# Side-chain replacements in a nanobody against a cupin domain-containing protein

The target was a cupin domain-containing protein from Gammaproteobacteria.

Target sequence: MKASIAGVVASLPEIWRSRVLGTVGNANIKVIKMGGEGIPPEVHDDFDELLLVLDGELPLVVEGEQFTLKAGEYYFVPKGAWHSVPARSFGVLLLVDVGQGKPAAP

Starting nanobody, numbered sequentially rather than by an antibody scheme: QLQLVESGGGLVQAGGSLRLSCTASGSFDVMGWFRQGPGKEREFVASISESGDKTYYVDSVKGRFTISRDNAKNTLYLQMNSLKSEDTAVYYCAASSGSWDSGWAHWGKGTRVTVSS

Predicted structure:
Amino acid sequence: MKASIAGVVASLPEIWRSRVLGTVGNANIKVIKMGGEGIPPEVHDDFDELLLVLDGELPLVVEGEQFTLKAGEYYFVPKGAWHSVPARSFGVLLLVDVGQGKPAAP
Amino acid sequence: QLQLVESGGGLVQAGGSLRLSCTASGSFDVMGWFRQGPGKEREFVASISESGDKTYYVDSVKGRFTISRDNAKNTLYLQMNSLKSEDTAVYYCAASSGSWDSGWAHWGKGTRVTVSS
């Protein structure tokens, strides 16, 4: 199915709210509109995560190291790594993560 | 619907200690503490993984604050030691929905901490 990422992003109700474009095997392909105060530090114990900037800039902190991804650049966040997005991000980010279920709490 | 209720705030002298609690109405992934000081923007303080075994702190509180959680009680804690006047703020509990969407969709109403010199 053909679709426009710009069209999908225009329909998003808020920044940092992803839309699944589709799945490839176990991988979720998501798009998200960046902005505002960014994302406070988070960690995923169960999967790696690809961040790819389609448009704009993503300031990113990974395990205390800060750098900026520009359009056409990407970064693989390894599982277990703390990561965050400081203020002043903008544009469109593509995310790829794995659709693994987490073990249910007893 | 998830609800987060903070408690444990109060007035304390500089150098003192205070323990904040946050009780959740359900289970959640990454949790964290934020604060908003007088005339300032809300800022990140600390976060903790779902299992509770990975933690992250803003530099200004490292070594003084300890975040922890008790998943059996759906409760998040912040132990604050060696408090400084700069720690005066309303402290907010927050929780992630477990995906890299907005990250932090659930917020409490806050508990006030005042550190007197």

Nothing here was measured; all structures and effects on binding are predictions.

## Round 1: D29W, S47K, T55Y, G98S

The predicted call for D29W, S47K, T55Y and G98S was weaker binding than the starting design, which remained the reference, meaning the best design so far. Binder S47 had hydrogen-bonded to the backbone of target P41 and packed against target W82, to which the backbone of binder T55 also bonded. A long, charged lysine may have fitted poorly there, but the variant could not be placed reliably, and no single replacement could be blamed.

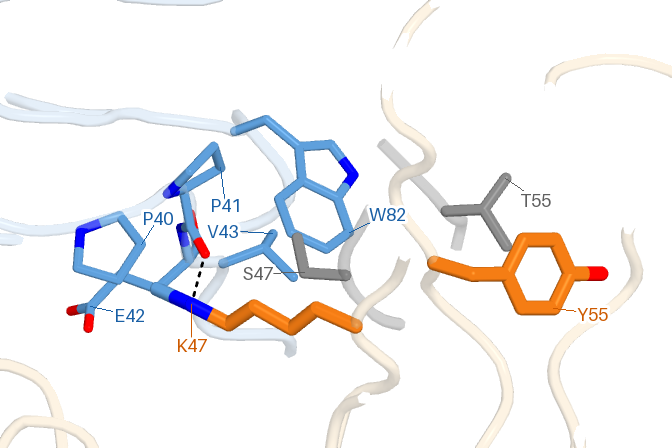
S47K and T55Y near target P41 and W82, with old side chains gray, new ones orange and target residues blue. These views use one predicted model apiece and draw its polar contacts as dashes; the text goes by what most predictions agree on, which may be fewer bonds.

## Round 2: W100N

There was reason to expect that W100N made binding neither stronger nor weaker, so the reference stood. Binder W100 had lain against target W16, L51, H83, V85, L93 and L95, whereas the small, polar asparagine only grazed the target. Hydrogen bonds from binder T55 and D101 also disappeared, while the backbone of binder S99 gained one to target K30. The contacts did not explain why losing so much hydrophobic packing cost so little.

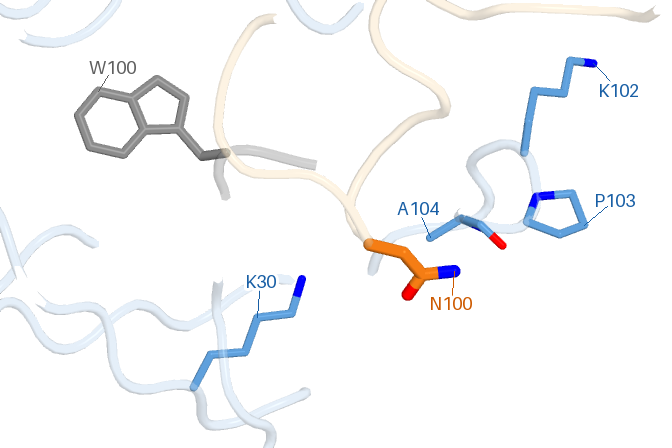
W100N near target K30, K102 and P103, with the old binder laid onto the new pose.

## Round 3: I48G

For this binder, I48G was predicted to hinder binding and was dropped. Binder I48 had only brushed target W82, yet the variant had no dependable pose. Glycine removes the side chain and frees the backbone, so it may have unsettled the nanobody framework beside the interface.

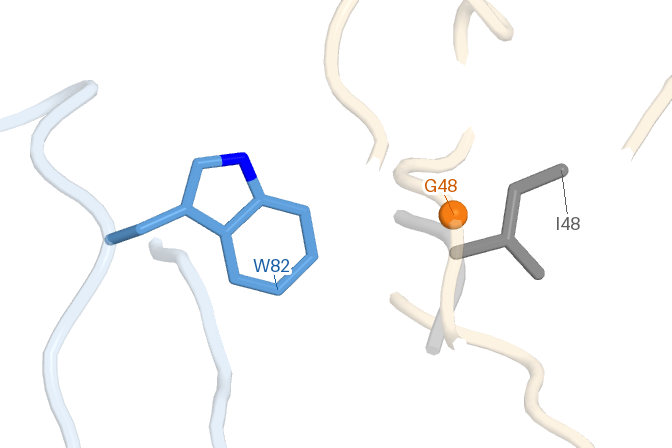
I48G beside target W82.

## Round 4: S47M, E50R, D101T, S102R

In terms of modelled binding, S47M, E50R, D101T and S102R made the binder inferior to the reference and were discarded. Binder S47 had bonded to the backbone of target P41, binder E50 had formed a salt bridge with target K102, and binder D101 had bonded to target S18. Disturbing these polar contacts could account for the result, although the new pose was too uncertain to tell.

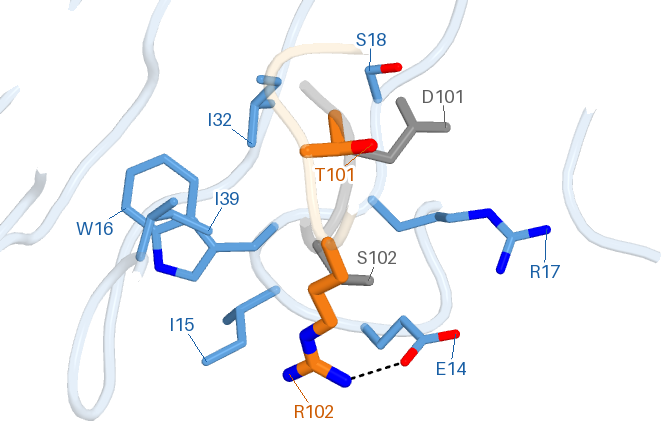
D101T and S102R near target W16, R17 and S18.

## Round 5: D29Y, S49Y, W100R, W104Y

The affinity of the D29Y, S49Y, W100R and W104Y variant was estimated to be lower than that of the reference, which stayed. Binder D29 and S49 had made only marginal contact, while binder W104 had rested on target P40 and E42. Arginine may have suited the largely hydrophobic surroundings of binder W100 poorly, but without a trustworthy pose or separate tests the cause remained open.

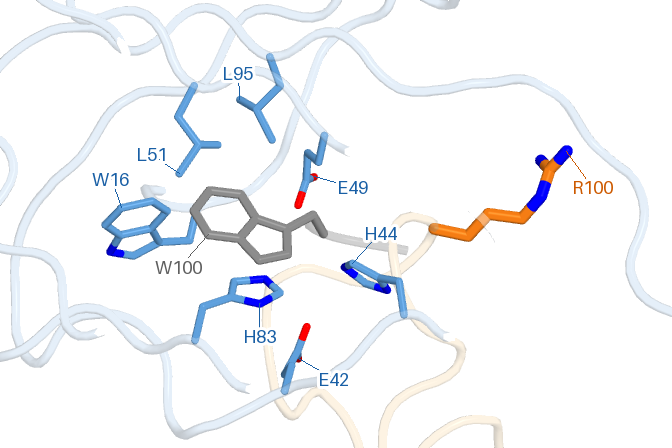
W100R among target W16, L51, H83 and L95, with the variant laid onto the earlier design's pose.

## Round 6: D29Q, T55I

For D29Q with T55I, the computed call was weakened binding, and neither was kept. Binder D29 had scarcely reached target K102, and binder T55 had bonded to target W82 through its backbone, which isoleucine could in principle also do. No clear pose emerged, and the old contacts offered little explanation.

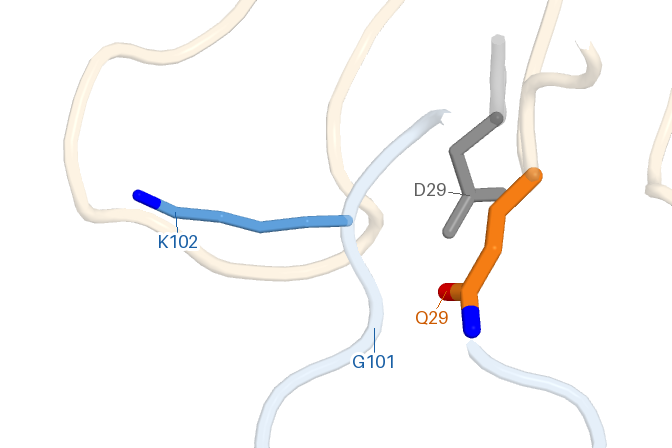
D29Q beside target G101 and K102.

## Round 7: K54S, W100N

There was reason to expect that K54S with W100N made binding stronger, and this variant became the reference. Binder K54 had packed against target G80 and W82; serine kept the W82 packing and added a hydrogen bond to it. Binder N100 again gave up the tryptophan's hydrophobic contacts.

The pose shifted, so that the backbones of binder E50 and S51 bonded to target D45, while binder T55 lost its bond to target W82. Since W100N alone had been neutral, the gain pointed to K54S, at least alongside N100. The shorter side chain perhaps let this part of the binder settle closer.

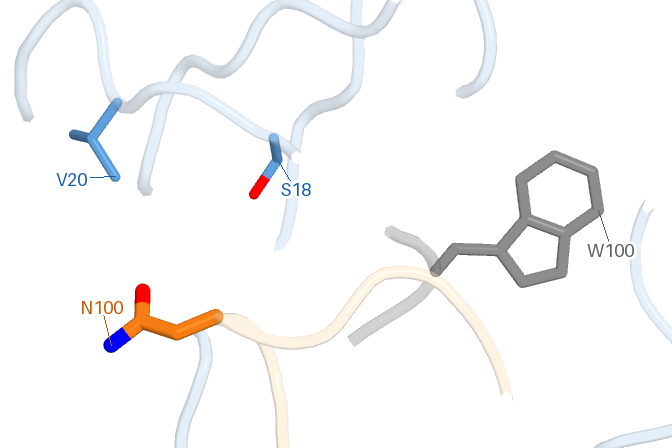
W100N near target S18 and V20, with the old binder laid onto the new pose.

## Round 8: S102I

For this binder, S102I was predicted to be binding-neutral and was not adopted. Binder S102 had only skimmed target W16, I32 and I39. Isoleucine packed against W16 and I32 and formed a backbone-to-backbone hydrogen bond with W16. Binder N100 gained a similar bond with target S18, while binder V30 lost its packing on target V43. The added contacts brought no evident net benefit.

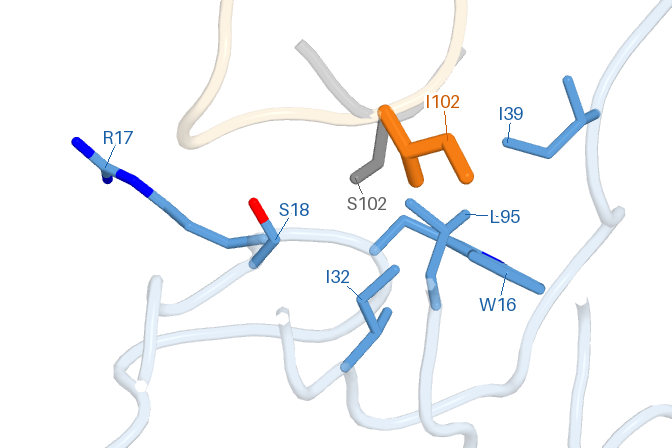
S102I among target W16, I32 and I39.

## Round 9: S47I, S51N

In predicted binding, S47I with S51N left the binder inferior to the reference, so both were dropped. Binder S47 had hydrogen-bonded to the backbone of target P41, and binder S51 to target D45. The variant found no convincing pose. Like lysine and methionine earlier, isoleucine may have been too large for position 47, though none was tested alone.

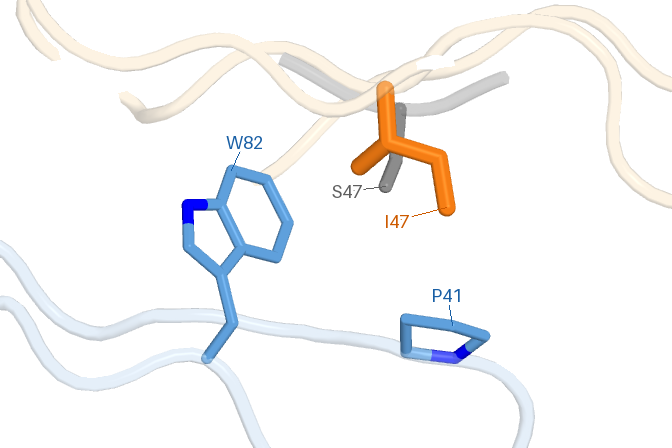
S47I beside target P41 and W82.

## Round 10: W104Y

The W104Y variant's affinity was estimated to be far higher than that of the reference, which it replaced. Binder W104 had packed against target P40 and bonded to its backbone. Tyrosine lay along target P40, P41 and E42 and bonded to the P41 backbone instead, while binder S47 lost its own bond there. Binder V30 moved its packing from target V43 to W82.

A smaller ring tipped with a hydroxyl apparently matched this proline-containing loop better. The same replacement had been part of the unfavorable set in round 5, a reminder that companion edits or a different background can hide a useful change.

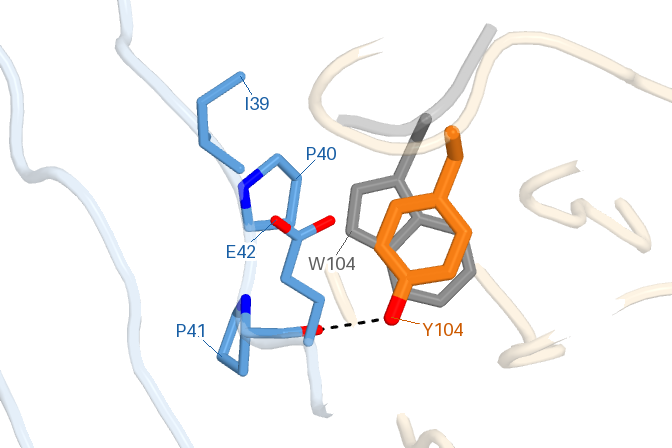
W104Y against target P40, P41 and E42.

## Round 11: D29S, V30N, E50G, D101R

The predicted call for D29S, V30N, E50G and D101R was improved binding, and all entered the reference. Binder E50 had formed a salt bridge with target K102 but also sat near the acidic target D45 and D46. Glycine removed both the attraction and the repulsion while keeping the backbone bond to D45. Binder N30 kept valine's packing on target E42, lost that on W82 and bonded to the backbone of target V43.

Binder D101 had by then no steady partner, whereas arginine formed a salt bridge with target E14, despite the nearby target R17. Binder position 29 stayed peripheral. The pose shifted, pairing the backbones of binder N100 and S102 with those of target S18 and W16. Better charge matching plausibly contributed, but no replacement was isolated.

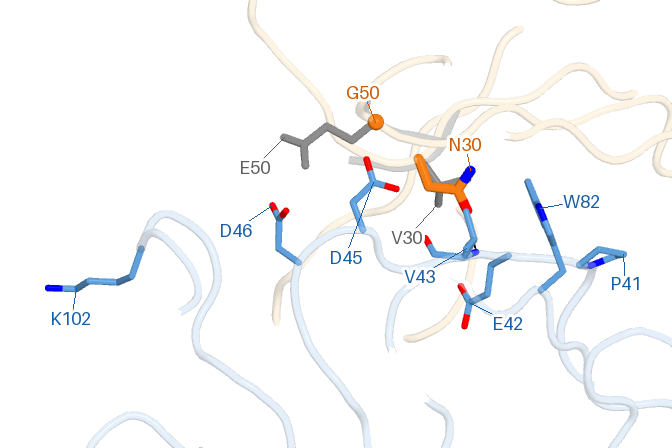
V30N and E50G near target E42, V43, D45, D46 and K102.

## Round 12: T55Y, G98Q, S99Q, G103N

There was reason to expect that T55Y, G98Q, S99Q and G103N made binding weaker, and the reference was retained. Binder positions 98 and 99 lost their backbone bonds to target Q100 and K30. Binder N100 also lost its bonds to target S18, and binder R101 its bridge to target E14. Binder positions 55 and 103 remained marginal contacts. Larger residues may have denied this glycine- and serine-rich loop the shape those bonds required.

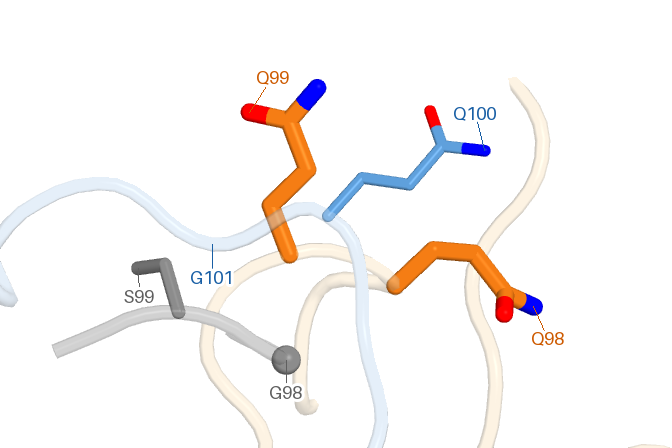
S99Q and G98Q near target Q100 and G101.

## Round 13: S97T, S102I

For this binder, S97T with S102I was computed to be binding-neutral, leaving the reference unchanged. Binder position 97 touched target Q100 only lightly with either residue. Binder S102 already bonded to the backbone of target W16 and packed against target W16 and I39. Isoleucine added packing on target I32, apparently to little effect.

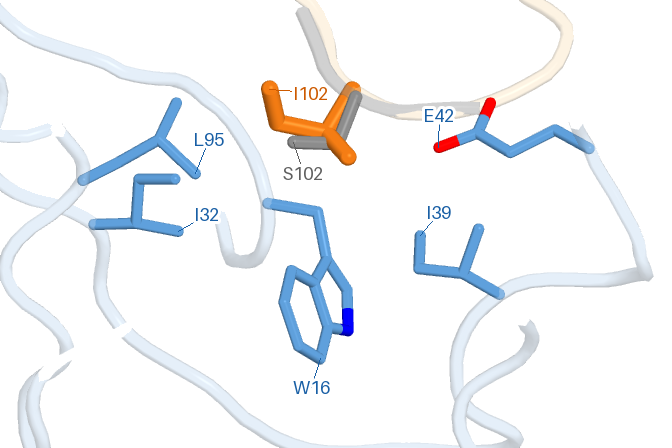
S102I with target W16, I32, I39 and L95.

## Round 14: S29D, S102I

In modelled binding, S29D with S102I put the binder on par with the reference, and neither was carried forward. Binder I102 again reached target I32. Binder D29 lay near the like charges of target D45 and D46, whereas serine had just brushed target Q100. Repulsion and packing may have cancelled, or both may have been minor.

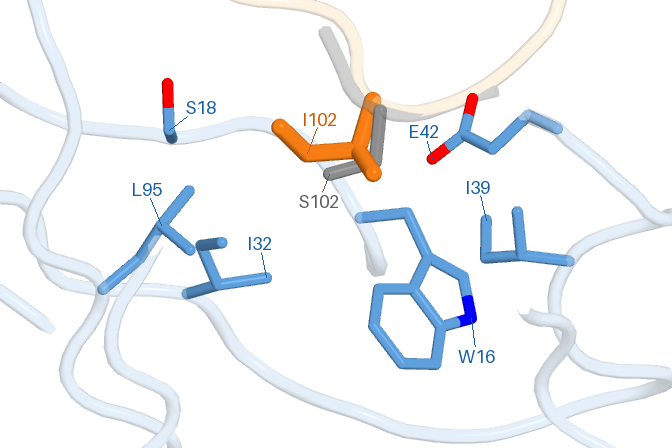
S102I near target W16, S18, I32 and I39.

## Round 15: N30T, S97T, N100F, S102L

The affinity of the N30T, S97T, N100F and S102L variant was estimated to be below that of the reference, so it was set aside. Binder T30 and F100 preserved their predecessors' contacts, and binder T97 had no stable partner. Binder L102 kept its hold on target W16 and exchanged target I39 for I32 and L95. These modest differences did not explain the decline.

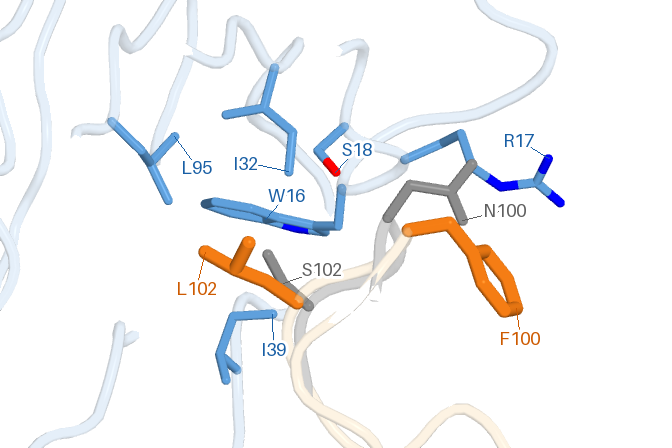
S102L and N100F near target W16, S18, I32 and L95.

## Round 16: S49R, S99I, S102R, Y104I

For S49R, S99I, S102R and Y104I, the computed call was greatly weakened binding, and the reference held. The binder adopted a different pose. Binder I104 kept none of tyrosine's contacts with target P40, P41 and E42, and binder I99 lacked the bond to target K30. Binder R102 left target W16 for H44 and a salt bridge with E49, while binder R49 bridged to target E63. The new charge pairs seemingly could not make up for the lost aromatic packing and backbone bonds.

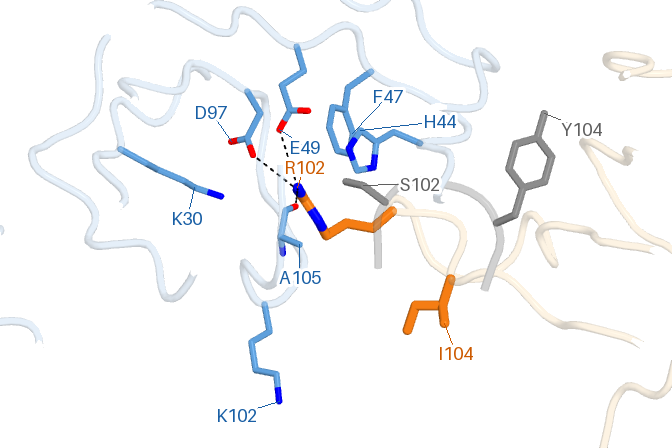
S102R and Y104I near target K30, H44 and E49, with the old binder laid onto the new pose.

## The final design and what the target wanted

The best design came from round 11 and carried D29S, V30N, E50G, K54S, W100N, D101R and W104Y. It was predicted to bind far better than the start, with moderate confidence in its interface.

Final sequence: QLQLVESGGGLVQAGGSLRLSCTASGSFSNMGWFRQGPGKEREFVASISGSGDSTYYVDSVKGRFTISRDNAKNTLYLQMNSLKSEDTAVYYCAASSGSNRSGYAHWGKGTRVTVSS

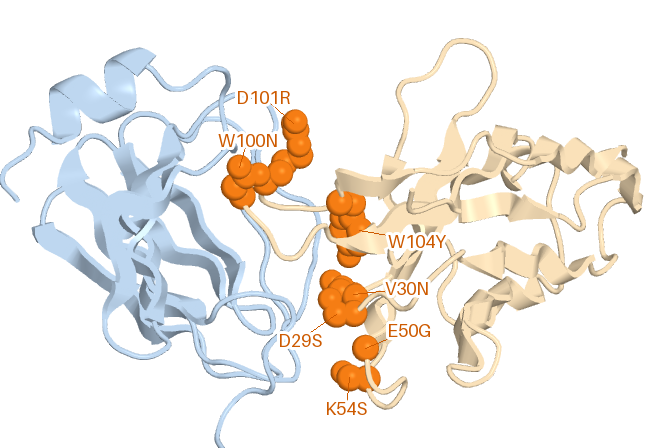
The whole final complex, with the target pale blue, the binder pale orange and side chains that differ from the start as orange spheres.

The predictions favored aromatic side chains against the target's loop residues P40, P41 and W82, supplied by binder F34, F44, Y56 and Y104. Tyrosine at 104 gave the clearest single gain. Small serines at binder 47 and 54 suited target W82. As a group, binder S29, N30, G50 and R101 were also favored, removing acidic side chains near target D45, bonding to target V43 and pairing with target E14.

Backbone hydrogen bonds carried much of the rest, from binder G50 and S51 to target D45, and from binder G98, S99, N100 and S102 to target Q100, K30, S18 and W16. Glycine or small polar residues sufficed there, and extra hydrophobic bulk at binder 100 or 102 brought no predicted gain. The predictions disfavored glycine at binder 48, along with combinations that enlarged binder 47, 98 or 99 or removed the aromatic ring at 104.